# Design review: a minibinder against translation machinery-associated protein 16 homolog

Target, translation machinery-associated protein 16 homolog from Endopterygota: MPNLKKNMEKLKHPNSRKTMSLSKKMKRCEKRDQSKIGTHIKQNLIGEKIMWFKERLPEECTVLNKEQTLQLIETYLSRFDEELEQIALKNSVGQRKNRQHASREDIINITKKREHEEFETCGLEMPDLMDQHQMQVLKSWNGELRFLQHFKLKRIARKHLI

Starting design, a 90-residue minibinder: QNEDRRERLENILRYLLDLFRRRSDGGDAYEFQKLLQRQIEEAKDGEFNKEVFEDFFMFLYYNFDDVDDFDDDDSEYFEELYELYEDFNQ

The two are predicted to dock like this:
């Protein structure tokens, strides 16, 4: 799969939605945040993301600072890297001809690309780990989706942490 | 597992493929269409499991906004997809 940002820049159509796209990328996030389409799907994914962060909080923390938050987000963004490495190893050494992992690999790569783009632009939607109240909500959450409404999720971008 | 569930999933995937072909252009939309076509073929011959749905949810979450307009009929397909996921989780 080509790196879409580089290919979009090579296409270089001034009126292309992709080449004009910082404003478009910000609007994509806004549209997704406001859309009612796929609400249950979104809640399921958001819940998994919140639990990922809850399970990886440093011990005995009340809030995280910017550097701690940045490091945790970068760990989150790279969470598939080991799996991709194993897939690549299987493909390079005696792998079977087709692969039952082809769809998974493609999905992971698209997901990583979009998450990285969001972190660099509109921000990754997540619990505010630098807010004491939201950290208390996160620490007390039992994982049930019906309680997601207690979170005030925030879009946190790299520029806000450096 | 259920042949009816396989048919429902294939119908949903085919609808989504047509939807993205009609309403998005270039870039990620093309790669999305290729991925959906592969998933349709796997649905016909493959085993459905929770991981397949979760991979699909992850993909859809980031690509819902590549389509300019969804209507109520489109929304029903996303809700049916979640229903199938719930059925497989039982």
């Amino acid at each position: 799969m080509p790196n879409l940002k580089k290919n979009m820049e090579k296409l270089k159509h001034p009126n292309s939605r992709k080449t004009m796209s910082l404003s478009k990328k910000m609007k994509r996030c806004e549209k997704r945040d406001q859309s009612k389409i796929g609400t249950h799907i979104k809640q399921n994914l958001i819940g998994e993301k919140i639990m990922w962060f809850k399970e990886r909080l440093p011990e005995e923390c009340t809030v995280l600072n910017k550097e701690q938050t940045l490091q945790l987000i970068e760990t989150y963004l790279s969470r598939f890297d080991e799996e991709l490495e194993q897939i690549a190893l299987k493909n390079s050494v005696g792998q079977r001809k087709n692969r039952q992992h082809a769809s998974r690999e493609d999905i992971i790569n698209i997901t990583k690309k979009r998450e990285h783009e969001e972190f660099e632009t509109c921000g990754l939607e997540m619990p505010d780990l630098m807010d004491q109240h939201q950290m208390q909500v996160l620490k007390s959450w039992n994982g049930e989706l019906r309680f997601l409404q207690h979170f005030k999720l925030k879009r946190i971008a790299r520029k806000h942490l450096i | 597992q259920n042949e009816d569930r396989r048919e429902r999933l294939e119908n949903i995937l085919r609808y989504l493929l047509d939807l993205f072909r009609r309403r998005s252009d270039g870039g990620d939309a093309y790669e999305f269409q290729k991925l959906l076509q592969r998933q349709i073929e796997e649905a016909k011959d493959g085993e459905f499991n929770k991981e397949v749905f979760e991979d699909f949810f992850m993909f859809l979450y980031y690509n819902f906004d590549d389509v300019d307009d969804f209507d109520d009929d489109d929304s029903e397909y996303f809700e049916e997809l979640y229903e199938l996921y719930e059925d497989f989780n039982q």

The site spans two helical regions of the target, one carrying I37, I41 and L45, the other S103, I107, I110 and T111. Charged target residues, including R32, R104, D106, K113 and R114, border these largely nonpolar surfaces. In the starting design, binder helix 4 meets the first region, helix 2 meets the second, and the aromatic-rich helix 3 reaches both.

Every structure and outcome here is a computed prediction, not a laboratory measurement. All substitutions are in the binder, and each trial starts from the best design so far.

Trial 1. L35G+V67L is predicted to impair binding relative to the starting design, which is kept. Binder L35, in helix 2, lies against target S103, D106 and I107, while binder loop residue V67 makes a backbone hydrogen bond to target K31. The variant cannot be placed reliably on the target. Glycine removes the nonpolar side chain and tends to loosen a helix, a plausible cause, although V67L may contribute.

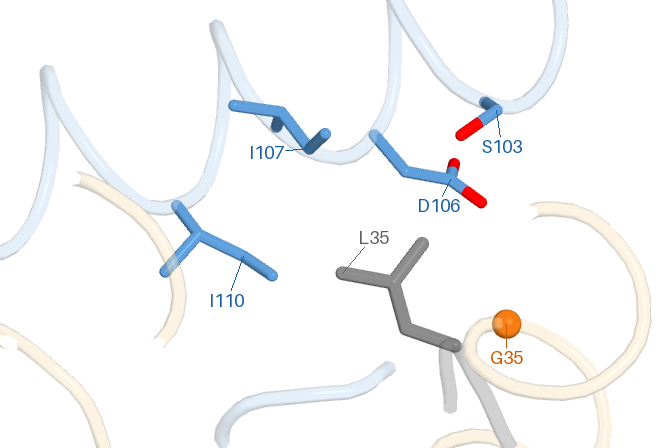
L35G beside target S103, D106, I107 and I110, with the old side chain gray, the new residue orange and target residues blue. Each close-up shows one of several predicted models, with close polar atoms joined by dashes; the text counts only contacts that most of the models share.

Trial 2. G27E+L35V versus the best design so far: the predicted advantage goes to the variant, and both substitutions carry forward. Binder V35 keeps leucine's contact with target I107 but gives up S103 and D106. Binder E42 now rests against target S103 and hydrogen-bonds to its backbone, while the bond from binder E79 to target H40 is among the losses. Loop position 27 has no stable contact before or after. The smaller valine may let helix 2 settle more favorably, but neither substitution is tested alone.

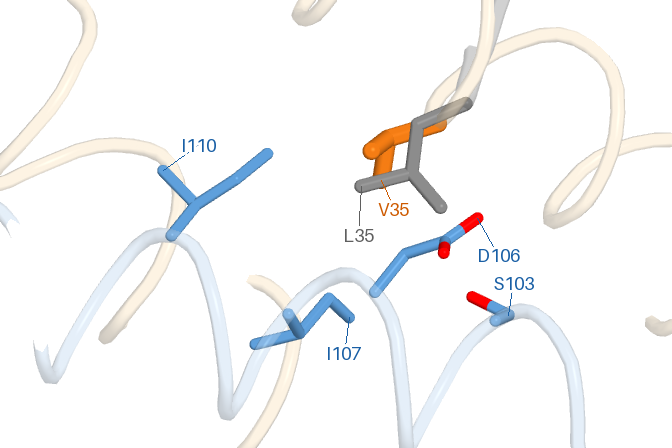
L35V beside target S103, D106, I107 and I110.

Trial 3. Judged against the best design so far, R38Y+Y62R confers greatly diminished predicted binding and is dropped. Binder R38, in helix 2, contacts target A102 and S103 and forms a salt bridge with D106. Binder Y62, in helix 3, sits among target R32, T111, R114 and E115, hydrogen-bonding to E115. No dependable binding arrangement emerges for the variant. Tyrosine cannot supply the salt bridge, and an arginine at 62 could be repelled by the target's arginines.

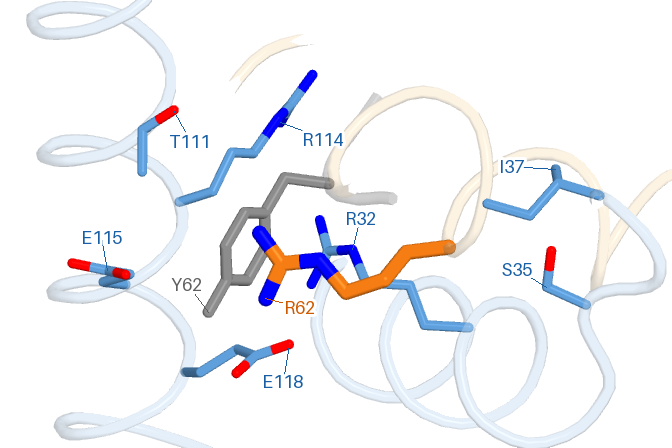
Y62R laid onto the earlier design's pose, with target R32, T111, R114, E115 and E118.

Trial 4. Q39Y+Y62R is expected to impair binding severely and is set aside. Binder Q39, in helix 2, lies against target I107, where a tyrosine ring may be too bulky. Arginine again replaces the binder ring that rests on target T111 and R114. The variant's placement is uncertain, and the repeated result casts suspicion on Y62R without isolating it.

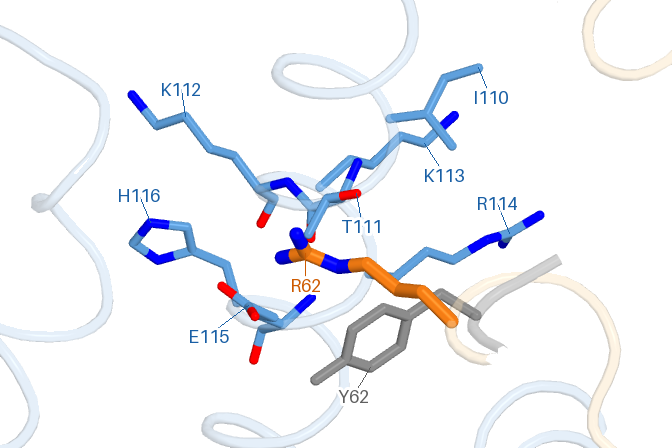
Y62R laid onto the earlier design's pose, with target I110, T111, K113, R114 and E115.

Trial 5. F57A+M58W versus the best design so far: a large predicted advantage to the existing design, which stays. These helix 3 neighbors face different surfaces, binder F57 covering target I41, N44 and L45, and binder M58 meeting target F80 and T111. The variant has no trustworthy docked position. Alanine likely leaves a nonpolar patch uncovered, while rigid tryptophan may not fit where flexible methionine does.

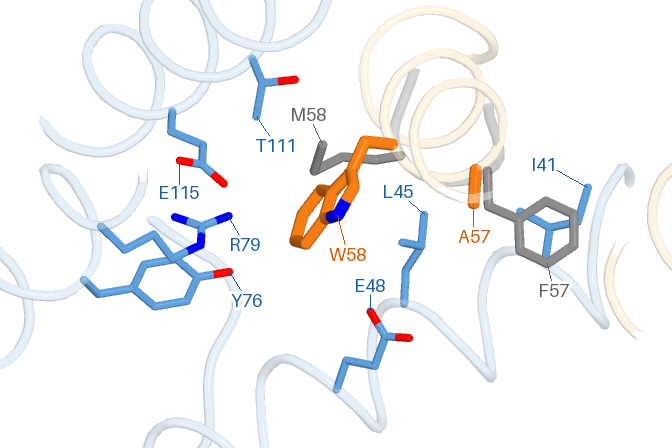
F57A+M58W with target I41, L45, E48, R79 and T111.

Trial 6. Judged against the best design so far, E54R+Y62H is expected to bind much more weakly and is not kept. Binder E54, in helix 3, sits near the like-charged target E48, so arginine looks attractive on charge alone. Yet the modelled complex becomes unreliable. Histidine is smaller and more polar than binder Y62 and may neither fill its space nor reach target E115, which could mask any benefit from the charge reversal.

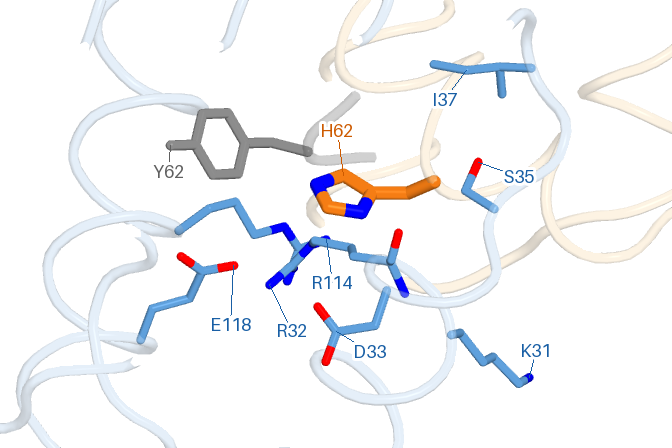
Y62H laid onto the earlier design's pose, with target R32, S35, R114 and E118.

Trial 7. E31R+L60K is predicted to weaken binding a great deal and is discarded. Binder E31, in helix 2, only grazes target I110, and binder L60, in helix 3, only brushes target I37. The variant finds no convincing placement, which such marginal contacts do not explain. Added positive charge near target K113 and R114 may be unfavorable, or the leucine may support the binder's own fold.

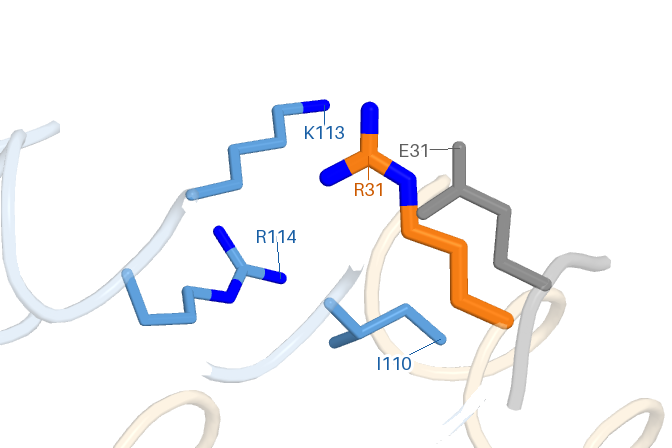
E31R laid onto the earlier design's pose, with target I110, K113 and R114.

Trial 8. F57S+M58S versus the best design so far: predicted binding strongly favors the existing design, which is retained. Small polar serines replace the binder side chains that cover target I41, N44, L45, F80 and T111, and the variant cannot be located with confidence. Together with trial 5, this suggests that the pair supplies well-fitted nonpolar bulk, though it does not show which position matters more.

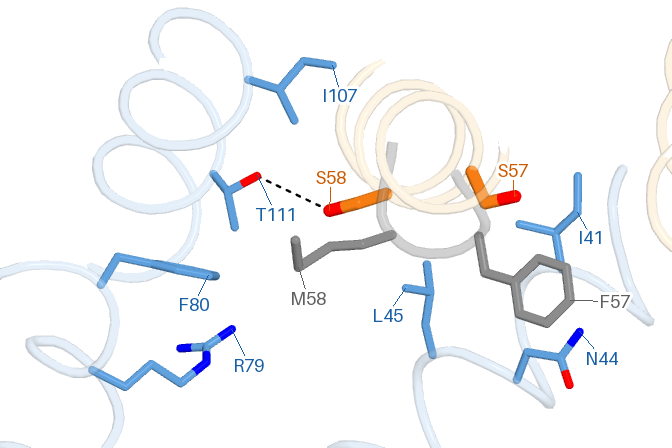
F57S+M58S with target I41, N44, L45, F80 and T111.

Trial 9. Judged against the best design so far, V35G+R38V confers diminished predicted binding and is not carried forward. Binder G35 loses valine's contact with target I107. Binder V38 still touches target S103, but lacks arginine's contact with A102 and salt bridge with D106. Binder E42 also loses its bond to the backbone of target S103, although binder E79 regains its bond to target H40. The shorter side chains appear to loosen the modelled hold of helix 2.

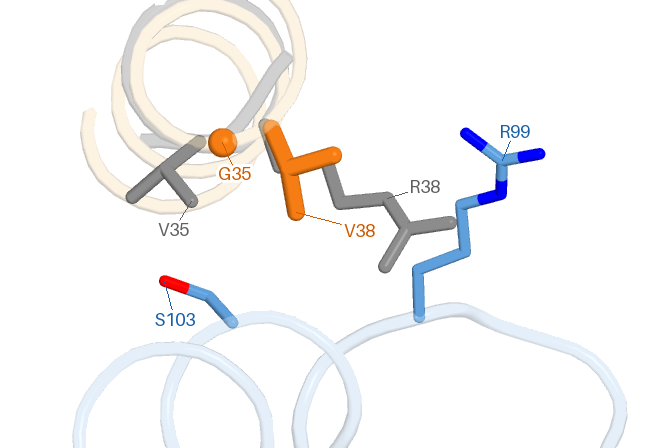
V35G+R38V with target R99 and S103, the earlier binder laid onto the variant's pose.

Trial 10. E42A+Y82N is expected to impair binding greatly and is dropped. Binder E42, in helix 2, contacts target Q100 and S103 and bonds to the latter's backbone. Binder Y82, in helix 4, lies across target H40 and I41. No reliable pose results. Both replacements are shorter, so the pair may remove contacts with both regions of the site at once.

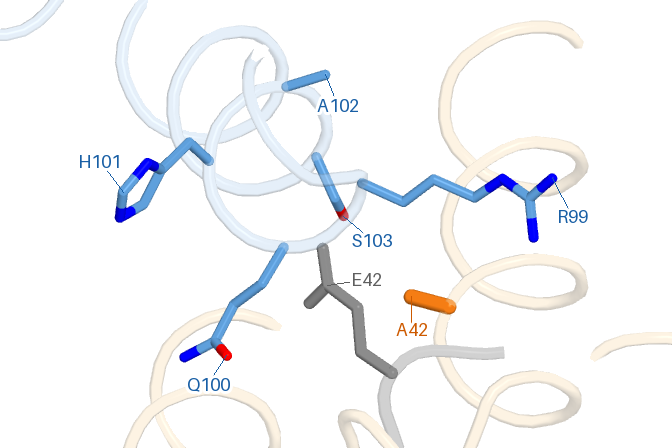
E42A with target R99, Q100, A102 and S103.

Trial 11. D28Y+R38L versus the best design so far: a large computed advantage to the existing design, so neither is kept. In helix 2, binder D28 forms salt bridges with target R28 and R114, and binder R38 with target D106. The variant's position is unresolved. Neutral replacements cannot preserve those charge pairs, and the bulk of tyrosine may be a further burden.

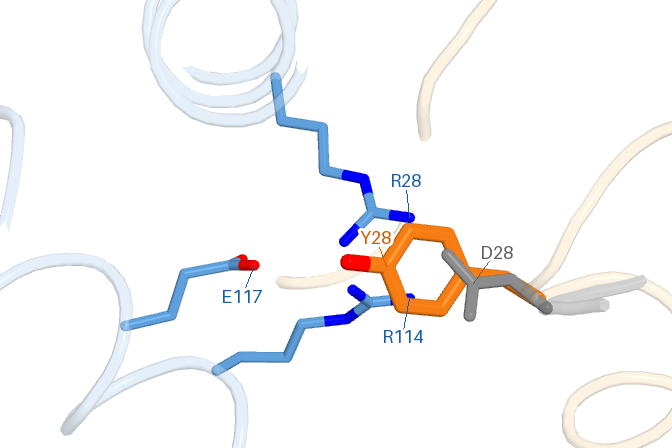
D28Y laid onto the earlier design's pose, with target R28, R114 and E117.

Trial 12. Judged against the best design so far, V35L+Y62I confers much poorer predicted binding and is set aside. Binder V35 touches target I107 beforehand, but the variant gives no dependable contacts to compare. Leucine at 35 is compatible with a defined interface in the starting design, so Y62I is the likelier main cause. Isoleucine offers neither a flat ring to lay against target R32 and R114 nor a hydroxyl for E115.

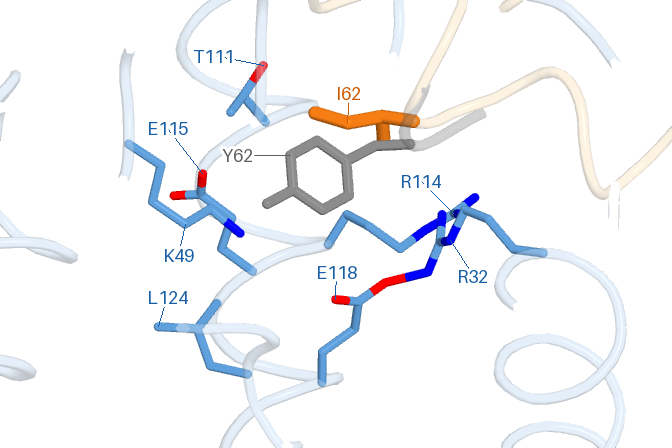
Y62I with target R32, T111, R114, E115 and E118.

Trial 13. E42M+F64Y is predicted to improve binding greatly, and both substitutions carry forward. Binder M42 gives up glutamate's hydrogen bond to the backbone of target S103, but keeps contact with Q100 and S103 and extends to R99. In helix 3, binder F64 only skims target S35 and I37, whereas Y64 hydrogen-bonds to S35 and rests on I37. Binder R38 and E47 also engage target R99, and binder N49 bonds to target Q100, while binder D55 leaves target I107. Methionine may suit the long aliphatic stems of target R99 and Q100, and the tyrosine hydroxyl may suit a polar edge, but their contributions cannot be separated.

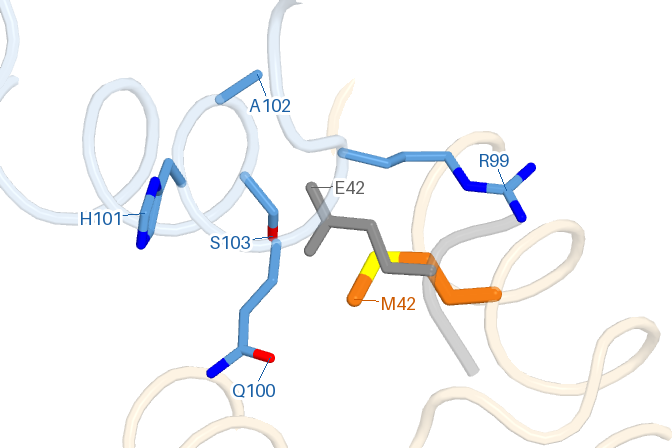
E42M with target R99, Q100, A102 and S103.

Trial 14. K34H+V52Q versus the best design so far: the existing design holds a large predicted advantage and stays. Binder K34, in helix 2, lightly touches target D106, while H34 has no lasting contact. In helix 3, binder Q52 keeps valine's contact with target Q100 and adds a hydrogen bond to S103. The pose shifts, however: binder E31 gains target I110 and K113, but binder D28, V35 and R38 lose target R114, I107 and R99, respectively. The new contacts seem not to compensate for the disturbance along helix 2.

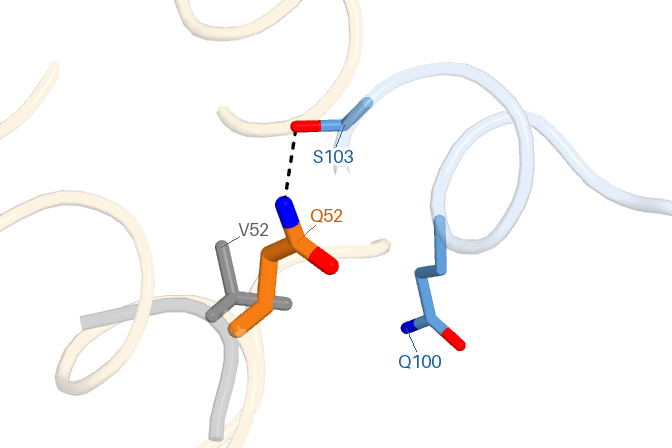
V52Q with target Q100 and S103, the earlier binder laid onto the variant's pose.

Trial 15. Judged against the best design so far, D28N+E31V confers improved predicted binding and is carried forward. Binder N28 gives up aspartate's salt bridges with target K113 and R114 and only grazes them. Binder V31 sits against target I110, which glutamate scarcely reaches, and binder E27 picks up a salt bridge with target K113. Binder M42 and Y62 lose contact with target S103 and E118, respectively. Better nonpolar matching may outweigh these losses. The result also suggests that losing the charge at 28 does not by itself explain trial 11.

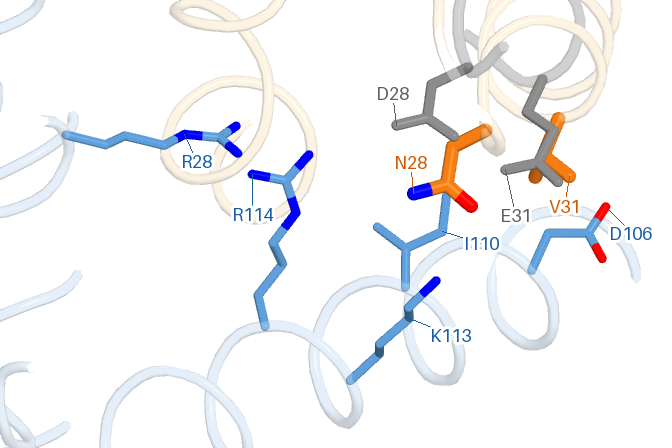
D28N+E31V with target R28, D106, I110, K113 and R114.

Trial 16. R38Y+S75Q is predicted to impair binding severely and is not kept. Binder R38 bonds to the backbone of target A102 and pairs with D106, while binder S75, in helix 4, touches target I37. The variant docks differently, with binder Y38 against target Q34 and binder Q75 hydrogen-bonded to target S103. Losing the arginine may remove an interaction that orients the binder, though S75Q could also favor the rearrangement.

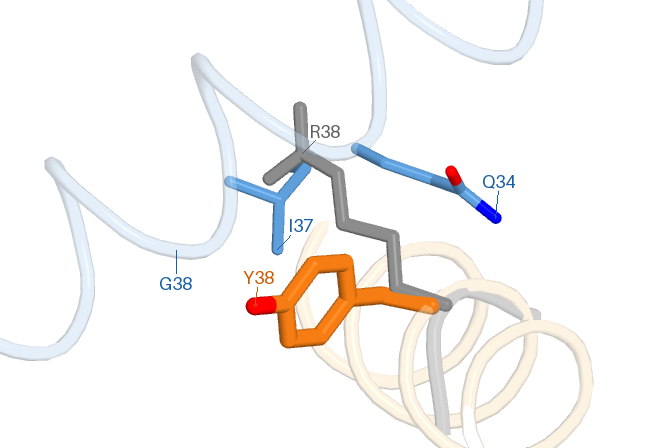
R38Y with target Q34, I37 and G38, the earlier binder laid onto the variant's pose.

The best design overall comes from trial 15. It carries G27E+D28N+E31V+L35V+E42M+F64Y and is predicted to bind far better than the starting design, with a confidently modelled interface.

Final sequence: QNEDRRERLENILRYLLDLFRRRSDGENAYVFQKVLQRQIEMAKDGEFNKEVFEDFFMFLYYNYDDVDDFDDDDSEYFEELYELYEDFNQ

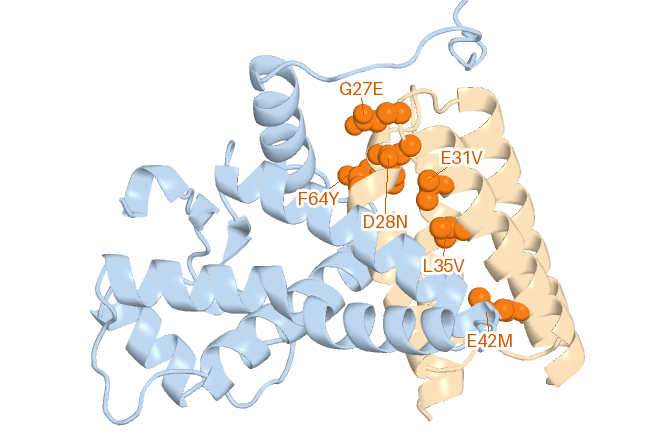
The whole final complex, with the target pale blue, the binder pale orange and side chains that differ from the start as orange spheres.

The predictions favor a binder whose helix 3 presents fitted aromatic and nonpolar side chains: F57 against target I41 and L45, M58 against target F80 and T111, and Y62 among target T111, R114 and E115. Every variant replacing one of these fares far worse. Tyrosine is also favored at binder 64, beside target I37, although its bond to target S35 is absent from the final model, and at binder 82, across target H40 and I41.

Along helix 2, the favored pattern is compact valines at 31 and 35 for target I110 and I107, arginine at 38 for target D106, and methionine at 42 for target R99 and Q100. Acidic binder residues E27, E47, D55, D65 and D66 complement the basic border, while binder 28 can be neutral.

The predictions argue against glycine at binder 35, removing the arginine at 38, and adding positive charge at 31, 60 or 62. They also disfavor gaining a hydrogen bond at the price of displacing helix 2. Because every trial changes two positions, each single-position preference remains an inference.